# Tuning a nanobody against RecX

The target was the regulatory protein RecX from Bacteroidota, possibly a single domain of it. The site was a mostly helical surface with adjoining loops, mixing aromatic, polar and charged side chains.

Target sequence: MPKQLTPEKALDRAQWLCSQSEKCISDIKLKLTQWGIEPNEKQRIIDSLIADGFINEDRFAQTYARDKARFSKWGPRKIEIALRAKRINTETIEKALSCIQNIMSSDNLFEILSKKAKTVRYKDVYDLKSKLLRFGVSRGFDYGEVLNATEKIITHK

Starting nanobody (VHH, 121 residues): QVQLVESGGGLVQAGGSLRLSCAASGYTFSDYTMGWFRQAPGKEREGVAAMLWFGERALYADSVKGRFTISRDKGKNTVYLQMDSLKPEDTATYYCAASRFKFFRPGDLQWGQGTQVTVSS

Predicted structure:
């Protein structure tokens, strides 16, 4: 169980956490709740972290989106849903998604679906198409883009 | 671009002390947050201490508070990690790190080569 902290010790620990990696407001609020910090002090600590630059939700969202696109191979819709769950506002999400458009090129989606096609079991070409469409959409890619990439894969097989 | 060179590692008995140094090259030393990370075999690299630029705010991992002190030499572009009351669990490769921001920013960190610290029981 996390230990109850004074507001001063909670601020110090939050500054340490933020200094080690980007944090969003909601993640720090959760930590402060776990440390037993009262609502008024919680908001004061958050305001201090923002004012001093320890928290910046544009930086957080852009880093999160880049990492999920690069390493987890998530599409924009999945990234957007995750950022909304972290209570990141719409404008910040839109900026983060625009920053990863280069990573989300049609060539990248084609490569992702091509690798899936090598491992998936299917009965016929229509079954393969259906499975690739479901896979691409479930990873958060646009249906039209997944359809286009799937057709290229099937045509060149 | 900052180049970082660590020194001062070695073998020491538990309870002993070591002082690590990190020489930074670059004309913007005062604009960097600098600090120390460590990595034991089979473990993830973890933060140890950070010195925020300009404000001279020192931050520490809970595991080293009261035993380790980060400091800087205003004349030499050097940060130090004084490590007292060393324990065997402090055994690791210690890395100096620098960031251009008020805090460390993963993905934009500059790293040194590392220096080995071994604490025998």
């Amino acid at each position: 169980m996390p230990k109850q902290l004074t507001p001063e010790k909670a601020l110090d620990r939050a500054q340490w956490l933020c200094s080690q990696s980007e944090k969003c407001i909601s993640d720090i609020k959760l930590k402060l709740t776990q440390w037993g910090i009262e609502p008024n002090e919680k908001q004061r600590i958050i305001d201090s972290l923002i004012a001093d630059g320890f928290i910046n939700e544009d930086r957080f969202a852009q880093t999160y989106a880049r990492d999920k696109a690069r390493f987890s191979k998530w599409g924009p819709r999945k990234i957007e849903i995750a950022l909304r769950a972290k209570r990141i506002n719409t404008e910040t999400i839109e900026k983060a998604l625009s920053c990863i458009q280069n990573i989300m090129s049609s060539d990248n989606l084609f490569e992702i679906l091509s690798k899936k096609a090598k491992t998936v079991r299917y009965k016929d070409v229509y079954d393969l198409k259906s499975k690739l469409l479901r896979f691409g959409v479930s990873r958060g890619f646009d249906y039209g883009e997944v359809l286009n990439a799937t057709e290229k894969i099937i045509t060149h097989k | 671009q900052v180049q970082l060179v660590e020194s001062g590692g070695g073998l020491v008995q538990a309870g002993g002390s070591l002082r690590l140094s990190c020489a930074a090259s670059g004309y913007t030393f005062s604009d960097y947050t600098m600090g120390w990370f460590r990595q034991a075999p089979g473990k993830e690299r973890e933060g140890v201490a950070a010195m925020l630029w300009f404000g001279e705010r020192a931050l520490y991992a809970d595991s080293v508070k009261g035993r380790f002190t980060i400091s800087r030499d205003k004349g030499k572009n050097t940060v130090y990690l004084q490590m007292d009351s060393l324990k065997p669990e402090d055994t690791a490769t210690y890395y100096c790190a620098a960031s251009r921001f008020k805090f460390f920013r993963p993905g934009d960190l500059q790293w040194g080569q590392g220096t080995q610290v071994t604490v025998s029981s």

All structures and binding outcomes here were predicted by computation, not measured. Residues are numbered sequentially along each chain, not by an antibody scheme. A script chose the mutations, always applying them to the best nanobody design so far.

In the starting model, CDR2 and CDR3 lay against a RecX patch that included Gln15, Trp16, Ser19 and Phe54. The binder's framework also took part: Ala61 rested on target Trp16, while Asp62 and Lys65 formed salt bridges with target Arg13 and Asp12, respectively.

## 1. p.Leu59Ile

Binder Leu59, in CDR2, lay against target Gln15 and Trp16. The isoleucine mutant was predicted to underperform the starting design and was dropped. It had no reliable pose. Isoleucine is as large as leucine but branches nearer the backbone, so shape may have mattered here.

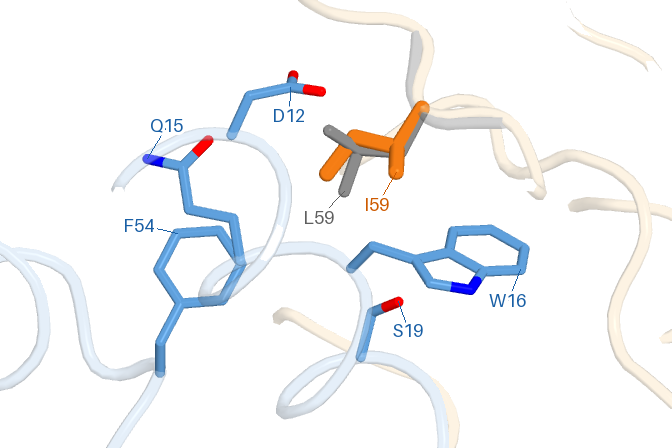
p.Leu59Ile overlaid on the earlier pose, with the old side chain gray, the new one orange, and target residues, including Gln15 and Trp16, blue. Each close-up shows one of several predicted models, with close polar atoms joined by dashes; the text follows the consensus of the predictions, so the two can differ.

## 2. p.Leu59Phe + p.Phe103Trp + p.Phe104Leu

Binder Leu59 changed alongside two CDR3 residues. Phe103 had touched target Ser19, Gly53, Phe54 and Arg59, and Phe104 had hydrogen-bonded to Ser19, backbone to backbone. The resulting binder was expected to grip less firmly than the start and was set aside. Its placement was uncertain. Larger side chains at 59 and 103 may have crowded the interface.

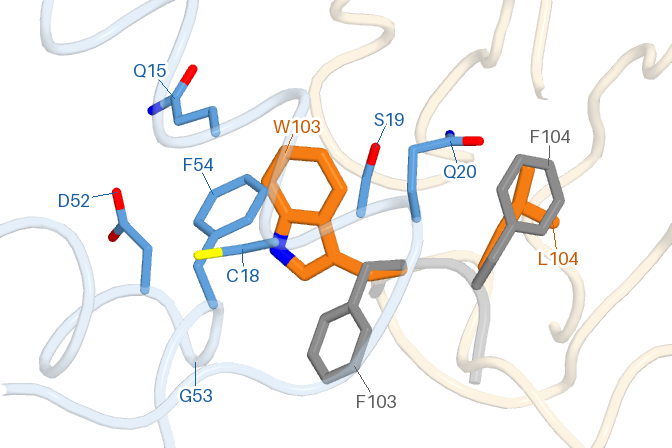
p.Phe103Trp + p.Phe104Leu overlaid on the earlier pose near target Ser19, Gln20 and Phe54.

## 3. p.Ala50Trp

Binder Ala50, in CDR2, only grazed target Trp16. Carrying tryptophan there, the modelled complex appeared less stable than the start, so alanine stayed. No dependable pose emerged. The space beside Trp16 was probably too small for an indole ring.

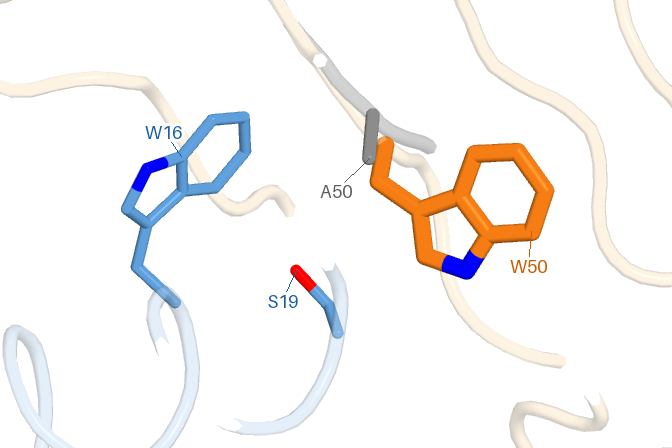
p.Ala50Trp beside target Trp16 and Ser19.

## 4. p.Arg57Gln + p.Leu59Phe + p.Phe103Tyr

Binder Arg57, in CDR2, hydrogen-bonded to target Gln15, while Leu59 and Phe103 covered the patch around target Trp16 and Phe54. This set was predicted to underperform the start and was discarded. The new contacts could not be assigned. Glutamine's shorter reach, extra bulk at 59 or a buried tyrosine hydroxyl could each have contributed.

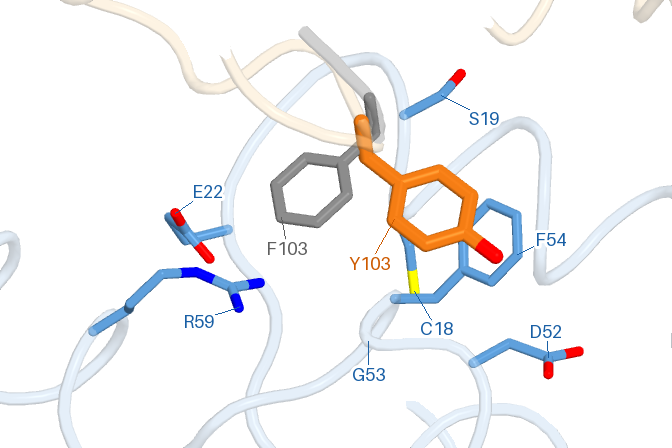
p.Phe103Tyr overlaid on the earlier pose near target Ser19, Phe54 and Arg59.

## 5. p.Arg57Ile + p.Phe103Ser + p.Phe104Ile

Binder Arg57 reached target Gln15, and both CDR3 phenylalanines met target Ser19. These mutations yielded a binder with a weaker predicted grip, leaving the start in place. It found no convincing pose. Isoleucine cannot make arginine's side-chain hydrogen bond, and serine offers little nonpolar surface, so both polar contact and packing may have suffered.

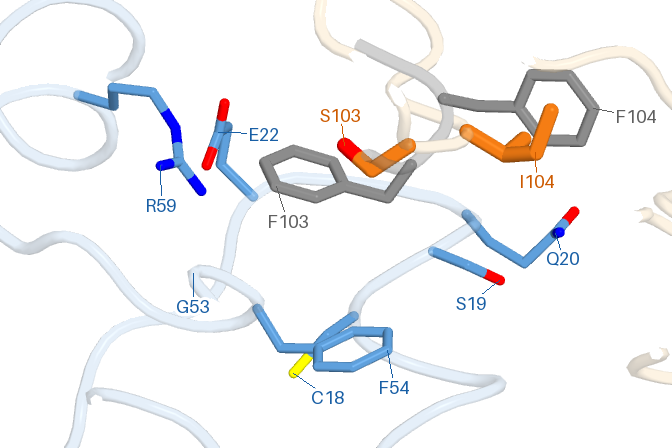
p.Phe103Ser + p.Phe104Ile overlaid on the earlier pose near target Ser19, Gln20 and Phe54.

## 6. p.Lys102Arg

Binder Lys102, in CDR3, had no lasting contact with RecX. With arginine there, the modelled complex appeared far more stable than the start, and this mutant became the best design so far. Arg102 had no steady partner either, so its contacts did not explain the gain. An indirect effect on the loop's conformation was possible.

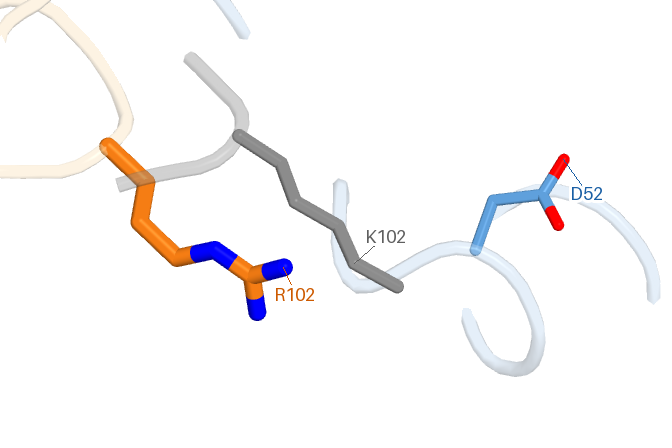
p.Lys102Arg shown with target Asp52.

## 7. p.Phe103Val

Binder Phe103 still sat among target Ser19, Gly53, Phe54 and Arg59. The valine mutant was predicted to fall far below the best design so far and was rejected. It could not be placed reliably. This lone mutation showed that position 103 mattered, probably because short, branched valine could not span the surface the ring had covered.

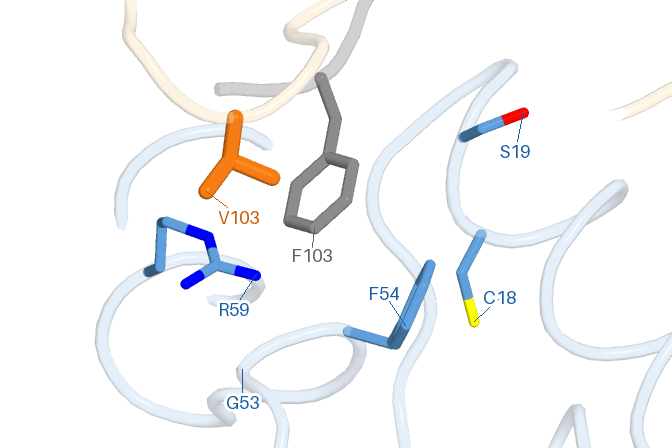
p.Phe103Val overlaid on the earlier pose near target Ser19, Gly53, Phe54 and Arg59.

## 8. p.Phe103Val + p.Phe104Met + p.Asp108Asn

Beside binder Phe103, Phe104 now leaned on target Ser19 and Gln20, and CDR3's Asp108 formed a salt bridge with target Arg66. The mutant was expected to grip far less firmly than the best design so far and was not kept. Its pose was unresolved. Valine alone could have accounted for the drop, though removing the charge at 108 may have added to it.

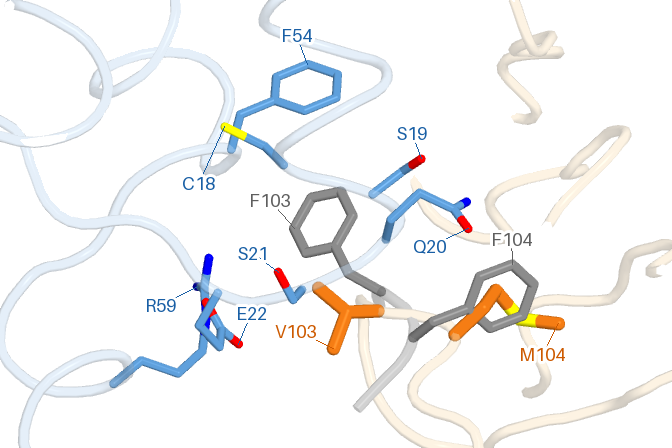
p.Phe103Val + p.Phe104Met near target Ser19, Gln20 and Phe54.

## 9. p.Phe29Leu + p.Arg102Glu + p.Phe103Met

Neither binder Phe29, in CDR1, nor Arg102 touched RecX consistently, whereas Phe103 lay between target Ser19, Gly53, Phe54 and Arg59. Carrying all three mutations, the modelled complex appeared more stable, and it replaced the best design so far.

Met103 settled against target Cys18, Ser19, Glu22 and Phe54, suggesting that a long, flexible side chain suited this surface. Glu102 rested on target Arg59, binder Leu59 gained contact with target Phe54, and Leu29 had no steady partner. The gain came despite like charges meeting: binder Glu102 near target Glu22, and binder Asp62 near target Asp12. No single mutation could be credited.

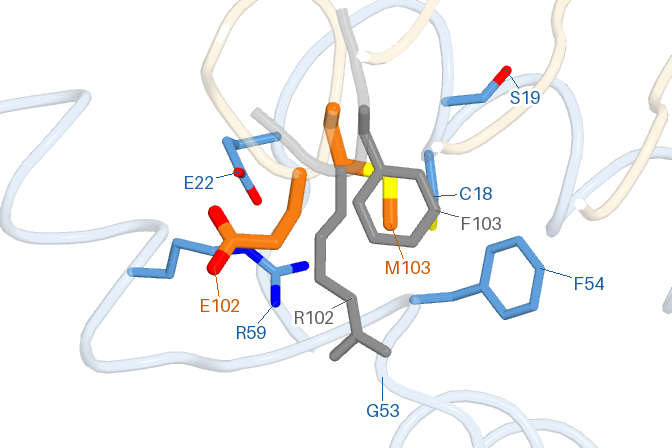
p.Arg102Glu + p.Phe103Met near target Cys18, Glu22, Phe54 and Arg59.

## 10. p.Phe54Leu + p.Phe104Glu + p.Gly107Phe

The binder's own Phe54, in CDR2, brushed target Asp52 and Gly53. In CDR3, Phe104 met target Ser19 and Gln20, while Gly107 had no regular partner. This set was predicted to underperform the best design so far by a wide margin and was dropped. No trustworthy pose remained. Burying a charge at 104 or losing glycine's flexibility may have disturbed CDR3.

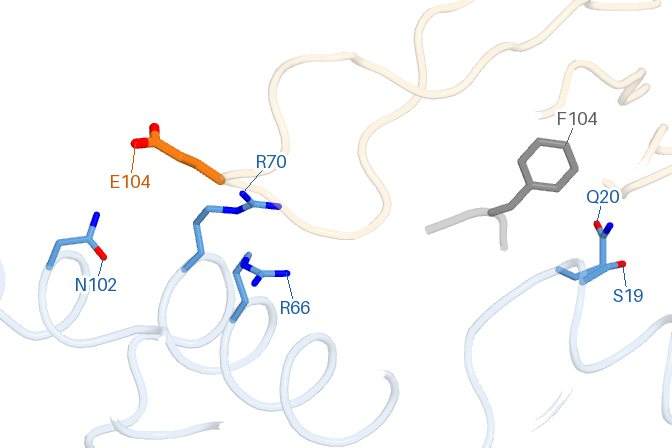
p.Phe104Glu overlaid on the earlier pose with target Ser19, Gln20, Arg66 and Arg70.

## 11. p.Arg57Leu + p.Leu59Phe + p.Gly107Glu

Binder Arg57 and Leu59 both engaged target Gln15 and Phe54, with Leu59 also on Trp16, while Gly107 made no steady contact. The mutations yielded a far weaker predicted grip, so the best design so far stood. The mutant's position was uncertain. Losing arginine's hydrogen bond and crowding position 59 were plausible causes, although Phe59 was never tested alone.

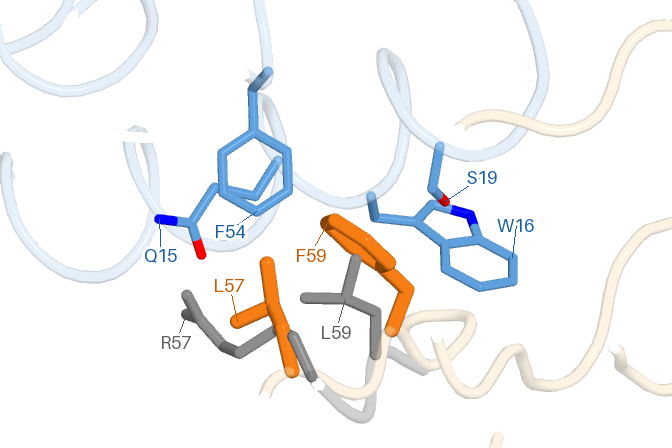
p.Arg57Leu + p.Leu59Phe overlaid on the earlier pose near target Gln15, Trp16 and Phe54.

## 12. p.Ala50Ile + p.Leu59His + p.Gly107Ile

Binder Ala50 lightly touched target Trp16, Ser19 and Gln20, Leu59 covered target Gln15, Trp16 and Phe54, and Gly107 remained unpartnered. With these mutations, the modelled complex appeared far less stable than the best design so far and was discarded. It lacked a credible pose. Bulk at 50, polarity at 59 or a stiffer loop at 107 could have been responsible.

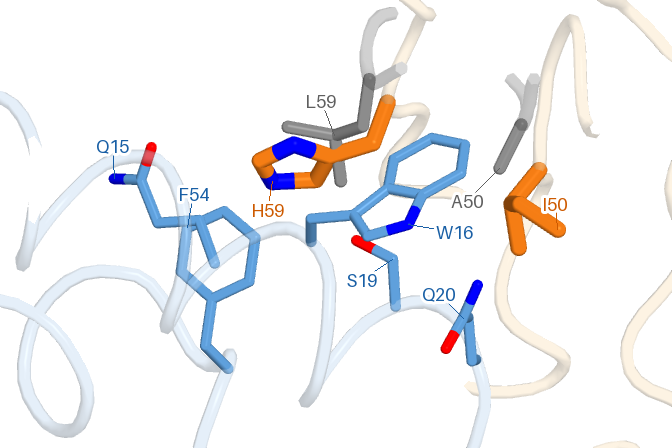
p.Ala50Ile + p.Leu59His near target Gln15, Trp16 and Ser19.

## 13. p.Leu52Val + p.Phe104Leu + p.Asp108Tyr

Binder Leu52, in CDR2, touched target Phe54, and Phe104 met target Ser19 and Gln20. Binder Asp108 now paired with target Arg70 but sat near the similarly charged Asp67. This set was predicted to outperform the best design so far and was carried forward.

Val52 still touched target Phe54, and Leu104 kept the Ser19 backbone bond and the Gln20 contact. Tyr108 lay against target Asp67 and Phe71, plausibly trading a salt bridge for aromatic packing and less repulsion. Elsewhere, binder Trp53 gained contact with target Arg59, and binder Phe54 with target Asp52 and Phe54. Binder Glu102 left target Glu22 and Arg59, and binder Arg105 lost its hydrogen bond to target Thr63. The mutations' individual shares could not be separated.

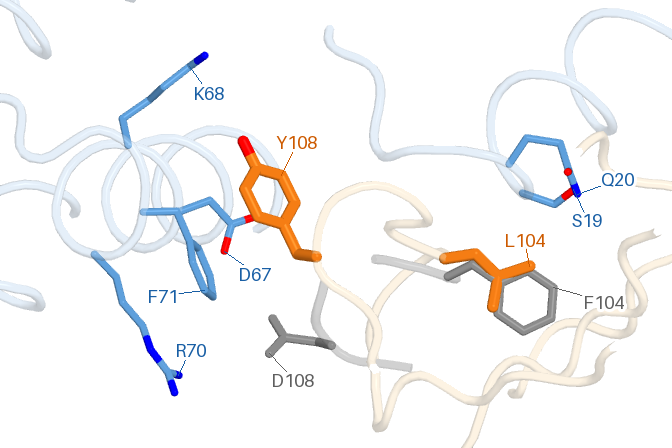
p.Phe104Leu + p.Asp108Tyr near target Ser19, Gln20, Asp67 and Phe71.

## 14. p.Trp53Arg + p.Phe54Pro + p.Leu104Ala

In CDR2, Trp53 rested on target Arg59, and Phe54 on the target stretch from Asp52 to Phe54. Binder Leu104 engaged target Ser19 and Gln20. The mutant was expected to grip far less firmly than the best design so far and was rejected.

Arg53 found no steady partner, perhaps repelled by target Arg59, and Pro54 touched only target Asp52. Ala104 still met Gln20 but lost the Ser19 backbone bond. Binder Val52 gained contact with Ser19, but Met103 lost a backbone hydrogen bond to target Glu22, and Tyr108 left target Asp67. Both loops had apparently shifted.

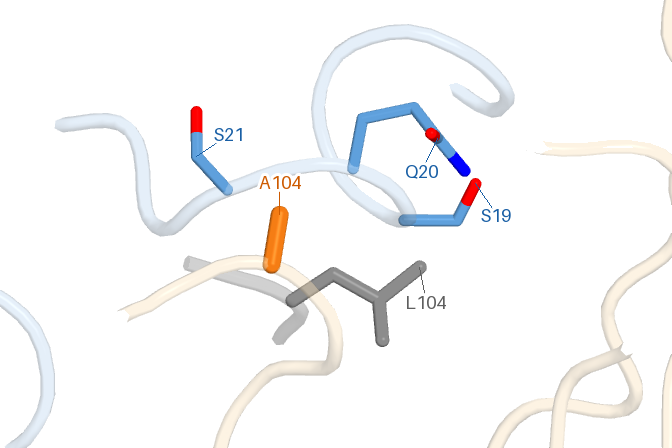
p.Leu104Ala beside target Ser19, Gln20 and Ser21.

## 15. p.Phe54Trp + p.Glu102His + p.Met103Tyr

Binder Phe54 covered target Asp52 to Phe54, Glu102 now formed a salt bridge with target Arg66, and Met103 nestled among target Cys18, Ser19, Glu22 and Phe54. Carrying these mutations, the modelled complex appeared far less stable than the best design so far, which was retained.

Trp54 hydrogen-bonded to the backbone of target Asp52 and touched target Phe54. His102 hydrogen-bonded to target Arg59, but the salt bridge was gone. Tyr103 met target Ser19, Ser21 and Glu22, no longer reaching Cys18 or Phe54. Binder Trp53, Leu104 and Tyr108 also lost packing. The new hydrogen bonds seemingly could not repay these losses.

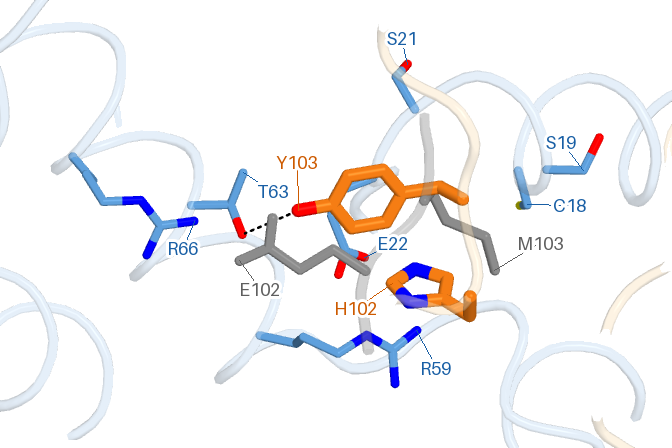
p.Glu102His + p.Met103Tyr near target Ser19, Glu22, Arg59 and Arg66.

## 16. p.Glu102Lys + p.Met103Tyr + p.Tyr108Ile

Binder Glu102 paired with target Arg66, Met103 sat by target Cys18 and Phe54, and Tyr108 covered target Asp67 and Phe71. This set was predicted to fall far short of the best design so far and was dropped. No reliable pose emerged. Lysine may have been repelled by Arg66, but earlier designs had accommodated a positive charge at 102, so altered packing at 103 or 108 was also plausible.

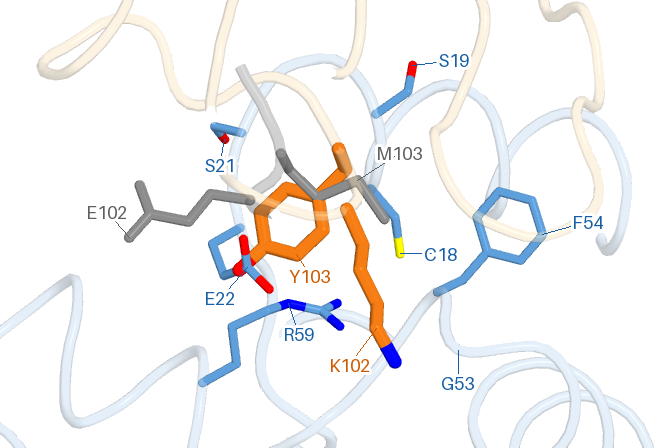
p.Glu102Lys + p.Met103Tyr overlaid on the earlier pose near target Cys18, Glu22, Phe54 and Arg59.

## What RecX wants from a binder

Mutant 13 was the overall best, with a confidently modelled interface and far better predicted binding than the start. It carried p.Phe29Leu + p.Leu52Val + p.Lys102Glu + p.Phe103Met + p.Phe104Leu + p.Asp108Tyr.

Final sequence: QVQLVESGGGLVQAGGSLRLSCAASGYTLSDYTMGWFRQAPGKEREGVAAMVWFGERALYADSVKGRFTISRDKGKNTVYLQMDSLKPEDTATYYCAASRFEMLRPGYLQWGQGTQVTVSS

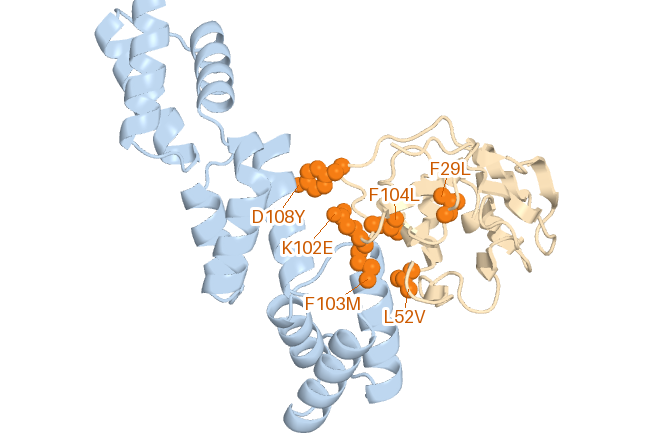
The final complex, with RecX pale blue, the nanobody pale orange and side chains that differ from the start as orange spheres.

The predictions favored a CDR3 fitted closely around target Ser19. That meant methionine, or earlier phenylalanine, at binder position 103, and leucine or phenylalanine at 104 with the backbone hydrogen bond intact. The best design also set Glu102 against target Arg66, Arg105 in a salt bridge with target Asp67, and Tyr108 on target Asp67 and Phe71. Position 102 followed no simple charge rule, since arginine had also brought a large predicted gain.

In CDR2, the models favored small Ala50, aliphatic residues at 52, aromatic Trp53 and Phe54, hydrogen-bonding Arg57, and Leu59 over target Gln15 and Trp16. Framework Asp62 and Lys65 supplied salt bridges, though neither was varied.

The clearest things to avoid, each predicted to weaken binding on its own, were tryptophan at 50, isoleucine at 59 and valine at 103. The predictions also disfavored rings at 59, tyrosine at 103 and replacements for Arg57 or Gly107, but those were only ever tested alongside other mutations.